Biochemist: The target is a YdhG-like domain-containing protein from Anaerolineae: MTDYAVSENEQVQQFLDDLMATDIDKYEIVQQARHIMLACHPQADETIKYGGILFALDEDFGGLFVSKHHVKFDFTQGYKLDDPENLLEGSGEFRRHLKFKSEADVTEKQLRFFIEQAES

The starting antibody Fv, numbered sequentially along each chain, is: VH: QVQLQQSGAEVKKPGESLKISCEASGYDFFNYLIGWVRQMPGKGLEWMGIILPSLGLTRYSPPFQGQVTITADRSITTAYLEWSSLKASDTAMYYCARVGLGGRGATMDPWGQGTLVTVSS VL: DIQMTQSPDSLAVSLGERATINCESSQTLYSSRRGKNLLAWYQQKPGQPPKLLISWASNRASGVPDRFSGSGSGTSFTLTISSLQAEDVAVYYCQQDYYRSFTFGQGTRLEIK

Structure prediction before any mutation:
């Protein structure tokens, strides 16, 4: 899709190209979530780590991970996030996440609301 | 050549709507943000907001949230700044600028030539 | 909210002499992830749009003369014009682009003495 920003990280771009070729539905979910991150934090660093796209501001912020059944956005310090509608999942001490099975889930689970709370 | 071409000067009355444009050329429109900057007469530069054109995603500086609307038309590589109801205090020069992503740095380069908006009774 | 404060508000410098403009931020602009200070300098000549001079505190933009240089780190930054030319009469702005916002300093007006 010529409508998406190209990642400056060659490994991230290769990951995106491979996903587009193998699972277009998850590719569209990943690109939507990735572009929300870019709009909210234009200087966010993108790398491949743990088999997904890791985003960092000054510190690691979170990442996008693809599984057979969903796309997950993981927040490294998700426990700090204000979550009045109880949308975040995760029982660990620090990490929280959102799971997406469709593009509509990205909006309905309010990904942007949580990304905007990130500290620089 | 990377260029941002803005629409012409406007003279309006309070309460009128206005939509000004910024047409981008010479680069990949979807790999950059477009930002809008206000300069009130005799004053400094104030960032107003940005748009990522690929999905039309915007972010506003807090004083401008709810005061203006930033949009883009991807088919003609053009960004817009819109007021639903102008105030006299909206009299200013308005610039668009291309804003980098990631390792390019989020600096503003190049800038459009500016659009002077005058709002008076 | 990162506040950007420039000094002086205005200065006059003789042709061929050195001009120095300072910028201070309310918090560090150094990014350990990028190894850069996320600070830019812009020049706005009378009647013209701003023009990028310096990115990342010290990196000259394409086409910017060697007499312009940027320095500093953390919270304190300097723009230096080593030998002032007549065409350098302008207002100079620093700007932080530290991940979330694009705050400008209030500007420094440079004139020929």
């Amino acid at each position: 899709m010529t409508d998406y920003a190209v990642s400056e990280n060659e490994q991230v771009q290769q990951f995106l190209d491979d996903l587009m070729a193998t699972d277009i539905d998850k590719y569209e979910i990943v690109q939507q979530a990735r572009h929300i991150m870019l709009a909210c934090h234009p200087q966010a660093d993108e790398t491949i780590k743990y088999g997904g796209i890791l985003f960092a501001l000054d510190e690691d912020f979170g990442g996008l991970f693809v599984s057979k059944h969903h796309v997950k956005f993981d927040f490294t310090q998700g426990y700090k996030l204000d979550d009045p509608e109880n949308l975040l999942e995760g029982s660990g001490e620090f990490r929280r996440h959102l799971k997406f099975k469709s593009e509509a889930d990205v909006t309905e689970k309010q990904l942007r609301f949580f990304i905007e709370q990130a500290e620089s | 050549q990377v260029q941002l071409q803005q629409s012409g000067a406007e003279v309006k009355k309070p309460g009128e709507s206005l939509k000004i444009s910024c047409e981008a050329s010479g680069y990949d429109f979807f790999n950059y943000l477009i930002g809008w900057v206000r300069q009130m007469p005799g004053k400094g530069l104030e960032w107003m907001g940005i748009i990522l054109p690929s999905l039309g995603l915007t972010r506003y500086s807090p004083p401008f949230q709810g005061q203006v609307t930033i949009t883009a038309d991807r088919s003609i590589t053009t960004a817009y700044l819109e007021w639903s109801s102008l105030k006299a205090s909206d009299t200013a020069m308005y610039y668009c600028a291309r804003v980098g992503l990631g390792g390019r740095g989020a600096t503003m380069d190049p800038w459009g030539q500016g659009t002077l908006v005058t709002v008076s009774s | 909210d990162i506040q950007m404060t420039q000094s002086p508000d205005s200065l006059a410098v003789s042709l061929g002499e050195r001009a120095t403009i300072n910028c201070e931020s309310s918090q560090t602009l150094y990014s350990s992830r990028r190894g850069k200070n996320l600070l830019a300098w812009y020049q706005q000549k009378p009647g013209q749009p701003p023009k990028l001079l310096i990115s990342w505190a010290s990196n000259r933009a394409s086409g910017v003369p060697d007499r312009f240089s940027g320095s500093g780190s953390g919270t304190s930054f300097t723009l230096t014009i080593s030998s002032l030319q007549a065409e350098d009469v302008a207002v100079y702005y620093c700007q932080q682009d530290y991940y979330r916002s694009f705050t400008f300093g209030q500007g420094t007006r440079l004139e020929i003495k």

Structural biologist: All structures and binding effects here are model predictions, untested by experiment.

Biochemist: What happens with heavy-chain L55->Q and G102->H plus light-chain R33->Y?

Structural biologist: Predicted binding is far weaker, so the starting design remains the parent. In the parent, L55 in CDR-H2 rests against target Y4, Q32 and H35, while G102 in CDR-H3 hydrogen-bonds to target P42, backbone to backbone. R33 in CDR-L1 forms salt bridges with target D45 and D60, which tyrosine cannot replicate. With no reliable pose for the candidate, the blame cannot be assigned.

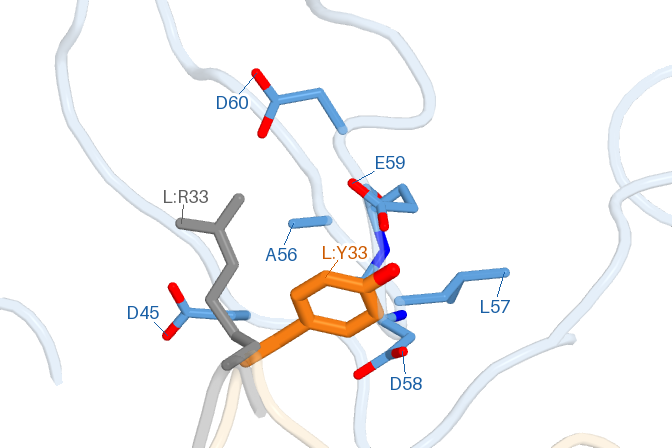
Light-chain R33->Y overlaid on the parent's pose near target D45, D58 and D60, with the old side chain gray, the new one orange and target residues blue. Each close-up shows one of several predicted models, with close polar atoms joined by dashes; only those that persist from model to model count as bonds in the text.

Biochemist: And heavy-chain G103->L with light-chain S32->F?

Structural biologist: This ranks far worse. In the parent, both positions hydrogen-bond through their backbones, G103 to target E8 and S32 to target D58. The new pose is uncertain, but greasy side chains may be poor neighbors for those acidic loops.

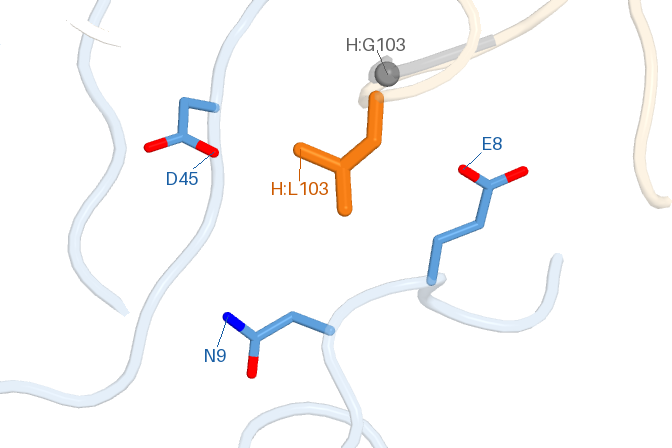
Heavy-chain G103->L near target E8, N9 and D45.

Biochemist: How do heavy-chain L55->I and G105->I fare?

Structural biologist: They are predicted to weaken binding greatly, leaving no dependable pose. Isoleucine branches closer to the backbone than leucine, which might spoil the fit against target Y4 and H35. Alternatively, CDR-H3 may need the flexibility of G105, which only grazes target Q43.

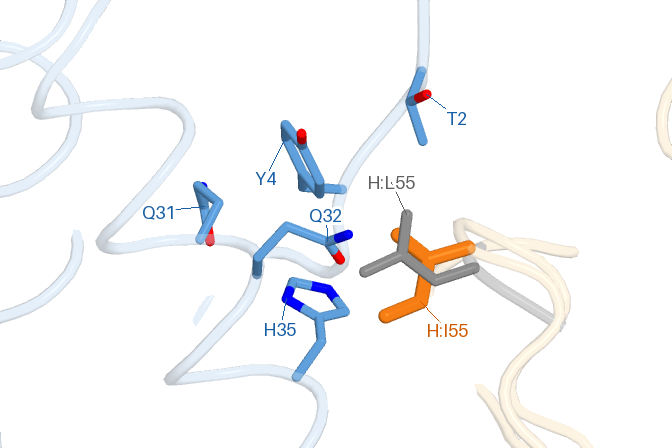
Heavy-chain L55->I near target Y4, Q32 and H35.

Biochemist: What about heavy-chain F30->I and S54->I?

Structural biologist: The pair ranks much worse and cannot be placed with confidence. The parent's F30, in CDR-H1, leans on target D3, and its S54 hydrogen-bonds to target H35. Isoleucine at 54 gives up the hydroxyl and adds bulk beside a helix, which is one possible cause.

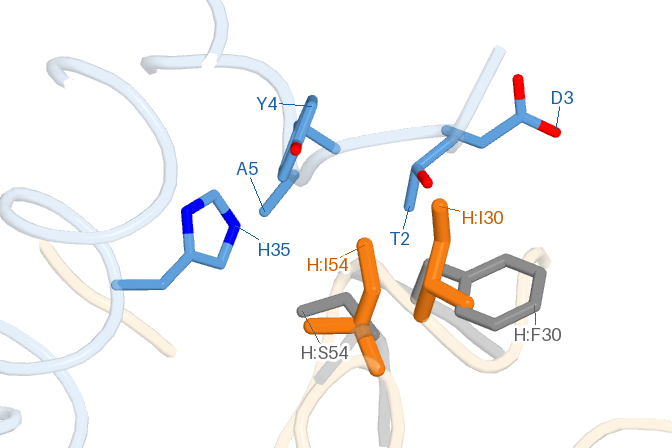
Heavy-chain F30->I and S54->I near target D3, Y4 and H35.

Biochemist: Suppose we take heavy-chain L101->V and R104->H with light-chain R100->F.

Structural biologist: Predicted binding is much weaker. In the parent, L101 touches target P42 and R104 brushes target E8. R100, in CDR-L3, lies against target H41 and hydrogen-bonds to the backbone of target E116 and A118. Removing positive charge near an acidic surface could be costly, though no trustworthy pose emerges to show it.

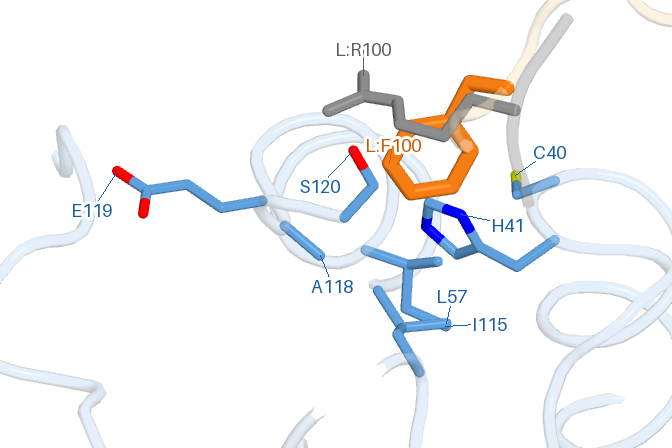
Light-chain R100->F overlaid on the parent's pose near target H41, A118 and E119.

Biochemist: What comes of heavy-chain L57->V with light-chain S31->N and Y99->H?

Structural biologist: The ranking is about level, so the parent stays. V57 still covers target H35, I36 and A39, suggesting that a smaller hydrophobe can serve. H99 gives up tyrosine's contacts with target Q43, L57 and S120 but hydrogen-bonds to target E119. N31, where serine hardly met the target, bonds to the target's L57 backbone. Gains and losses may cancel.

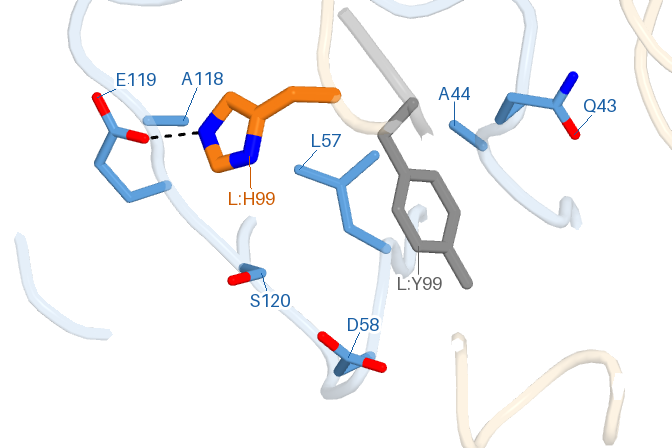
Light-chain Y99->H near target Q43, L57, E119 and S120.

Biochemist: And heavy-chain L52->Y together with light-chain L38->I?

Structural biologist: That candidate ranks far worse, with its pose unresolved. The parent's L52 nestles against H35, L38 and A39 of the target helix, where tyrosine may be too large. Light-chain L38 only skims target Q43, but its replacement could also contribute.

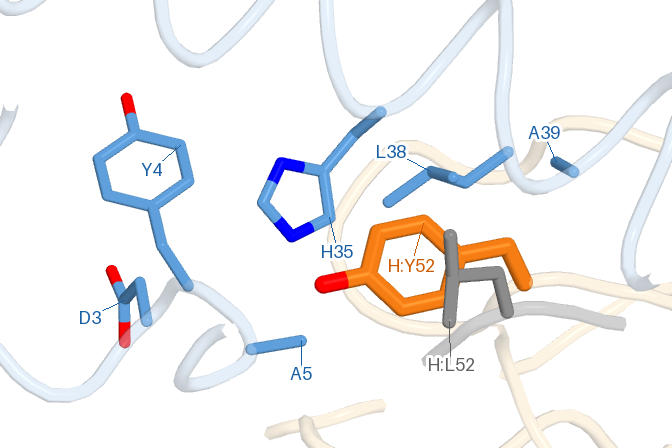
Heavy-chain L52->Y near target H35, L38 and A39.

Biochemist: How about heavy-chain T58->D and light-chain Y99->T?

Structural biologist: Predicted binding is essentially unchanged, and neither is kept. Heavy-chain 58 bonds to target R112 through its backbone, which aspartate does too. T99 loses most of tyrosine's contacts, while light-chain Y98 and F102 pick up target D58 and P42, respectively. The ring at 99 seems dispensable.

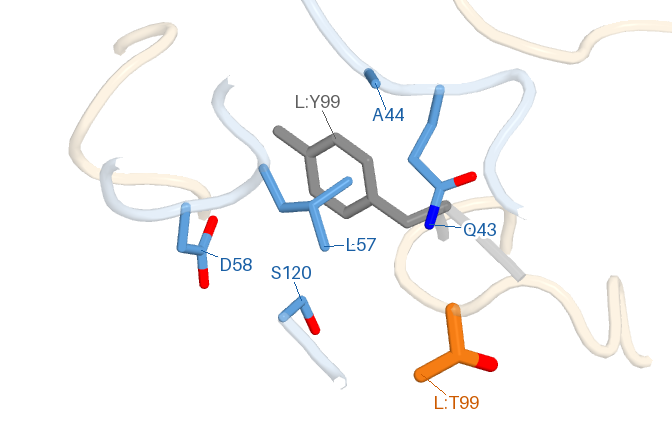
Light-chain Y99->T near target Q43, L57 and S120.

Biochemist: What do light-chain G35->K and Y98->K do?

Structural biologist: They are predicted to strengthen binding, and this candidate becomes the parent. Y98 in CDR-L3 lay against target S120, whereas K98 forms a salt bridge with target D58 and a backbone hydrogen bond to target Q43. Position 35 in CDR-L1 has no lasting contact before or after. The new charge pair is a plausible explanation, though K35 might help through longer-range attraction.

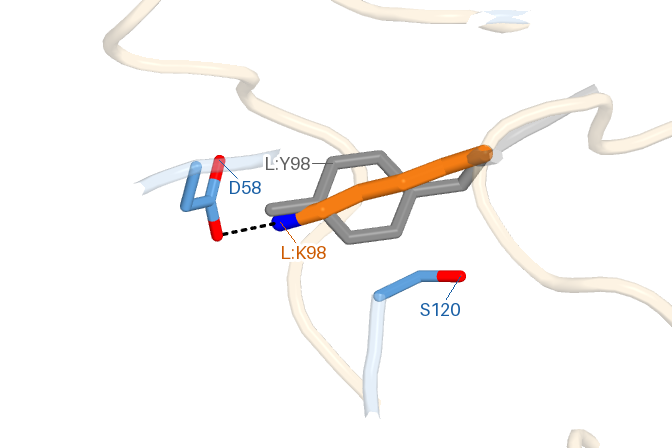
Light-chain Y98->K near target D58 and S120.

Biochemist: Now heavy-chain F30->S, S54->A and G102->Q?

Structural biologist: This ranks better, and all three pass into the new parent. Q102 retains glycine's backbone bond to target P42, while its long polar side chain reaches target L38 and hydrogen-bonds to target E46 and the E8 backbone. A54 trades the bond to target H35 for packing on target Y4, and S30 only grazes target D3. The added reach at 102 may help, but its share is not isolated.

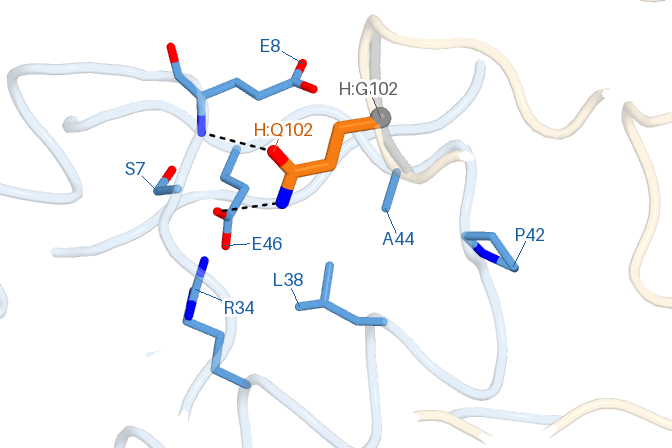
Heavy-chain G102->Q near target E8, L38, P42 and E46.

Biochemist: What about heavy-chain S30->F and Q102->G with light-chain S101->P?

Structural biologist: Predicted binding is far weaker, so the parent stands. F30 regains target D3, but G102 keeps only the backbone bond to target P42. Light-chain 101 has no steady contact either way, yet proline could strain CDR-L3. The lost glutamine contacts need not be the cause.

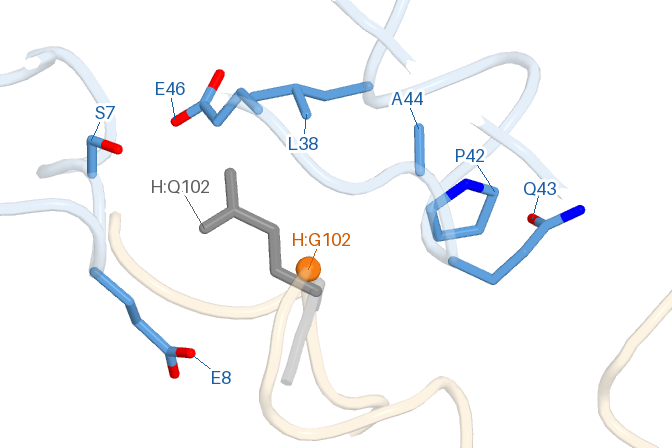
Heavy-chain Q102->G near target E8, L38, P42 and E46.

Biochemist: And heavy-chain R59->M and R104->K plus light-chain R34->Y?

Structural biologist: These rank far worse and yield no credible pose. In the parent, R59 hydrogen-bonds to the target's A39 backbone and R104 pairs with target E8. R34, in CDR-L1, pairs with target D45 and bonds to the backbone of target Q43 and A44. Lysine preserves charge, but methionine and tyrosine do not, and neither is likely to reproduce arginine's hydrogen bonding.

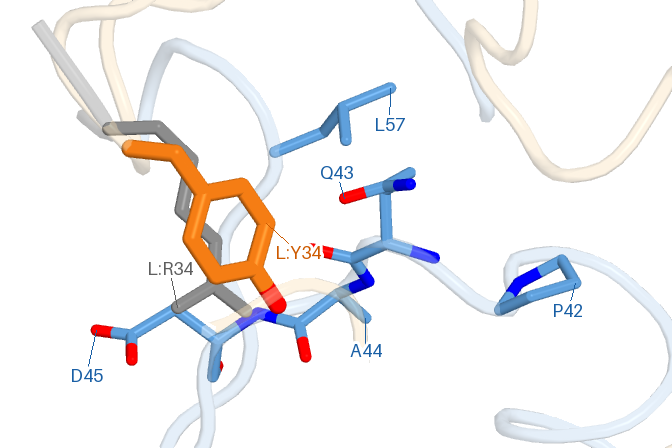
Light-chain R34->Y overlaid on the parent's pose near target Q43, A44 and D45.

Biochemist: Where do heavy-chain G103->K and light-chain Y30->H land?

Structural biologist: They rank about even with the parent and are not adopted. K103 keeps the backbone bond to target E8 and also lies against it, without a salt bridge. Light-chain 30 hardly reaches target D58 with either ring. Heavy-chain 103 can apparently hold a long side chain, so bulk there is an unlikely explanation for the leucine candidate's result.

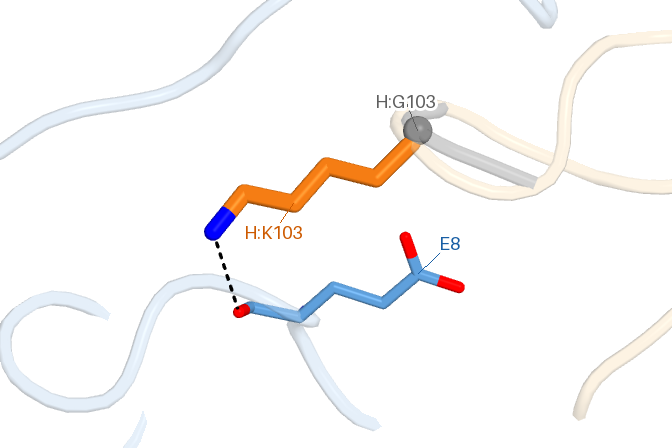
Heavy-chain G103->K beside target E8.

Biochemist: What follows from heavy-chain Q102->G with light-chain D97->Y and R100->S?

Structural biologist: Predicted binding holds roughly steady, and the parent is retained. G102 again sheds glutamine's side-chain contacts, and Y97 loses the backbone bond to target Q43. S100 gives up a salt bridge with target E116 but hydrogen-bonds to target C40, H41, Q43 and E119, perhaps compensating. Neither Q102 nor R100 looks indispensable.

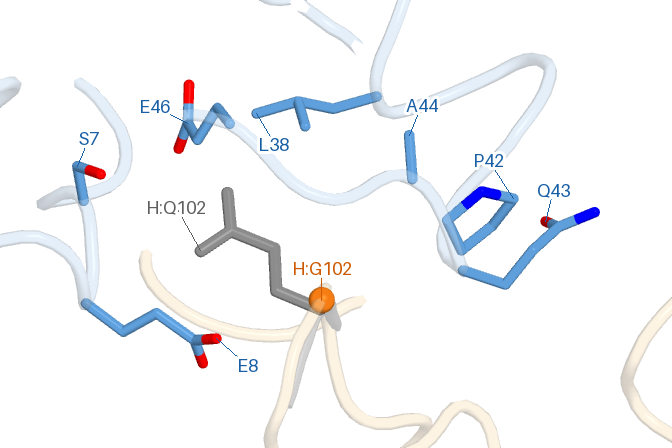
Heavy-chain Q102->G near target E8, L38 and P42.

Biochemist: And heavy-chain A54->E with light-chain R100->M?

Structural biologist: They are predicted to weaken binding sharply, and the pose becomes unreliable. Glutamate brings bulk and charge where alanine meets target Y4. Methionine offers neither arginine's pairing with target E116 nor serine's hydrogen bonds. Either could be responsible.

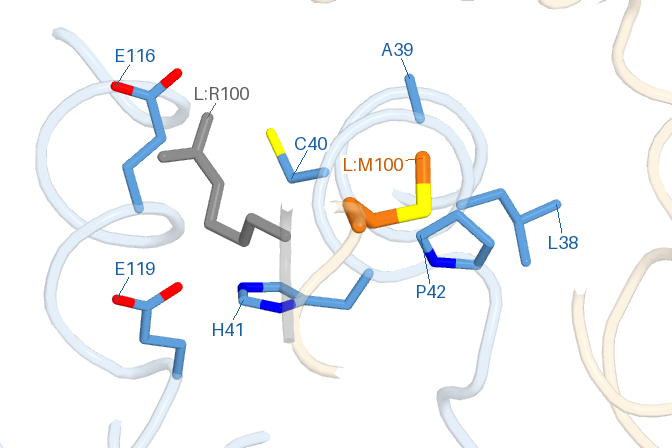
Light-chain R100->M overlaid on the parent's pose near target H41, E116 and E119.

Biochemist: How do heavy-chain D28->N and light-chain S32->R compare?

Structural biologist: The candidate ranks better and becomes the parent. R32 keeps serine's backbone bond to target D58 and adds salt bridges with target D58 and E59, a match for this acidic loop that phenylalanine could not offer. Heavy-chain 28 in CDR-H1 goes from no stable contact to brushing target D3, and losing its charge may ease repulsion. Both could contribute.

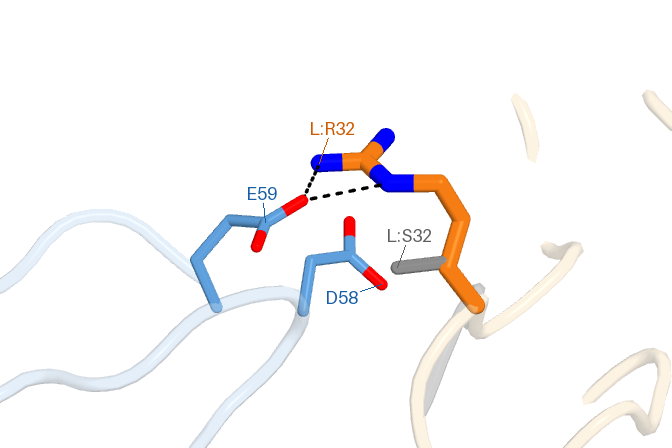
Light-chain S32->R beside target D58 and E59.

Biochemist: Which design is best overall?

Structural biologist: That one, which ranks far better than the start and has a confidently predicted interface. It carries heavy-chain D28->N, F30->S, S54->A and G102->Q, with light-chain S32->R, G35->K and Y98->K.

Its sequence is: VH: QVQLQQSGAEVKKPGESLKISCEASGYNFSNYLIGWVRQMPGKGLEWMGIILPALGLTRYSPPFQGQVTITADRSITTAYLEWSSLKASDTAMYYCARVGLQGRGATMDPWGQGTLVTVSS VL: DIQMTQSPDSLAVSLGERATINCESSQTLYSRRRKKNLLAWYQQKPGQPPKLLISWASNRASGVPDRFSGSGSGTSFTLTISSLQAEDVAVYYCQQDKYRSFTFGQGTRLEIK

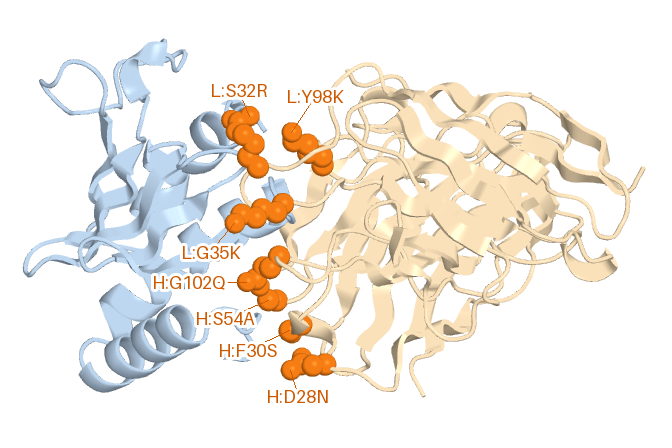
The final complex, with the target pale blue, the binder pale orange and side chains that differ from the start as orange spheres.

Biochemist: So what does this target want from a binder?

Structural biologist: The predictions favor positive charge facing its acidic residues: light-chain R32, R33, R34 and K98 around target D45 and D58 through D60, and heavy-chain R104 at target E8. Against the target helix around H35 and A39, they favor aliphatic side chains, with leucine at heavy-chain 52 and 55, leucine or valine at 57, and a small residue at 54.

Around target P42, they favor packing from heavy-chain L33 and L101 and a backbone bond from heavy-chain 102, where glutamine adds contacts but is not essential. Light-chain 100 appears to suit a hydrogen-bonding side chain, while light-chain 99 is more forgiving.

They disfavor aromatics at light-chain 32 to 34, hydrophobes at light-chain 100, extra bulk at heavy-chain 52 or 54, and possibly proline at light-chain 101. Every candidate combines replacements, so these preferences for individual positions remain inferences.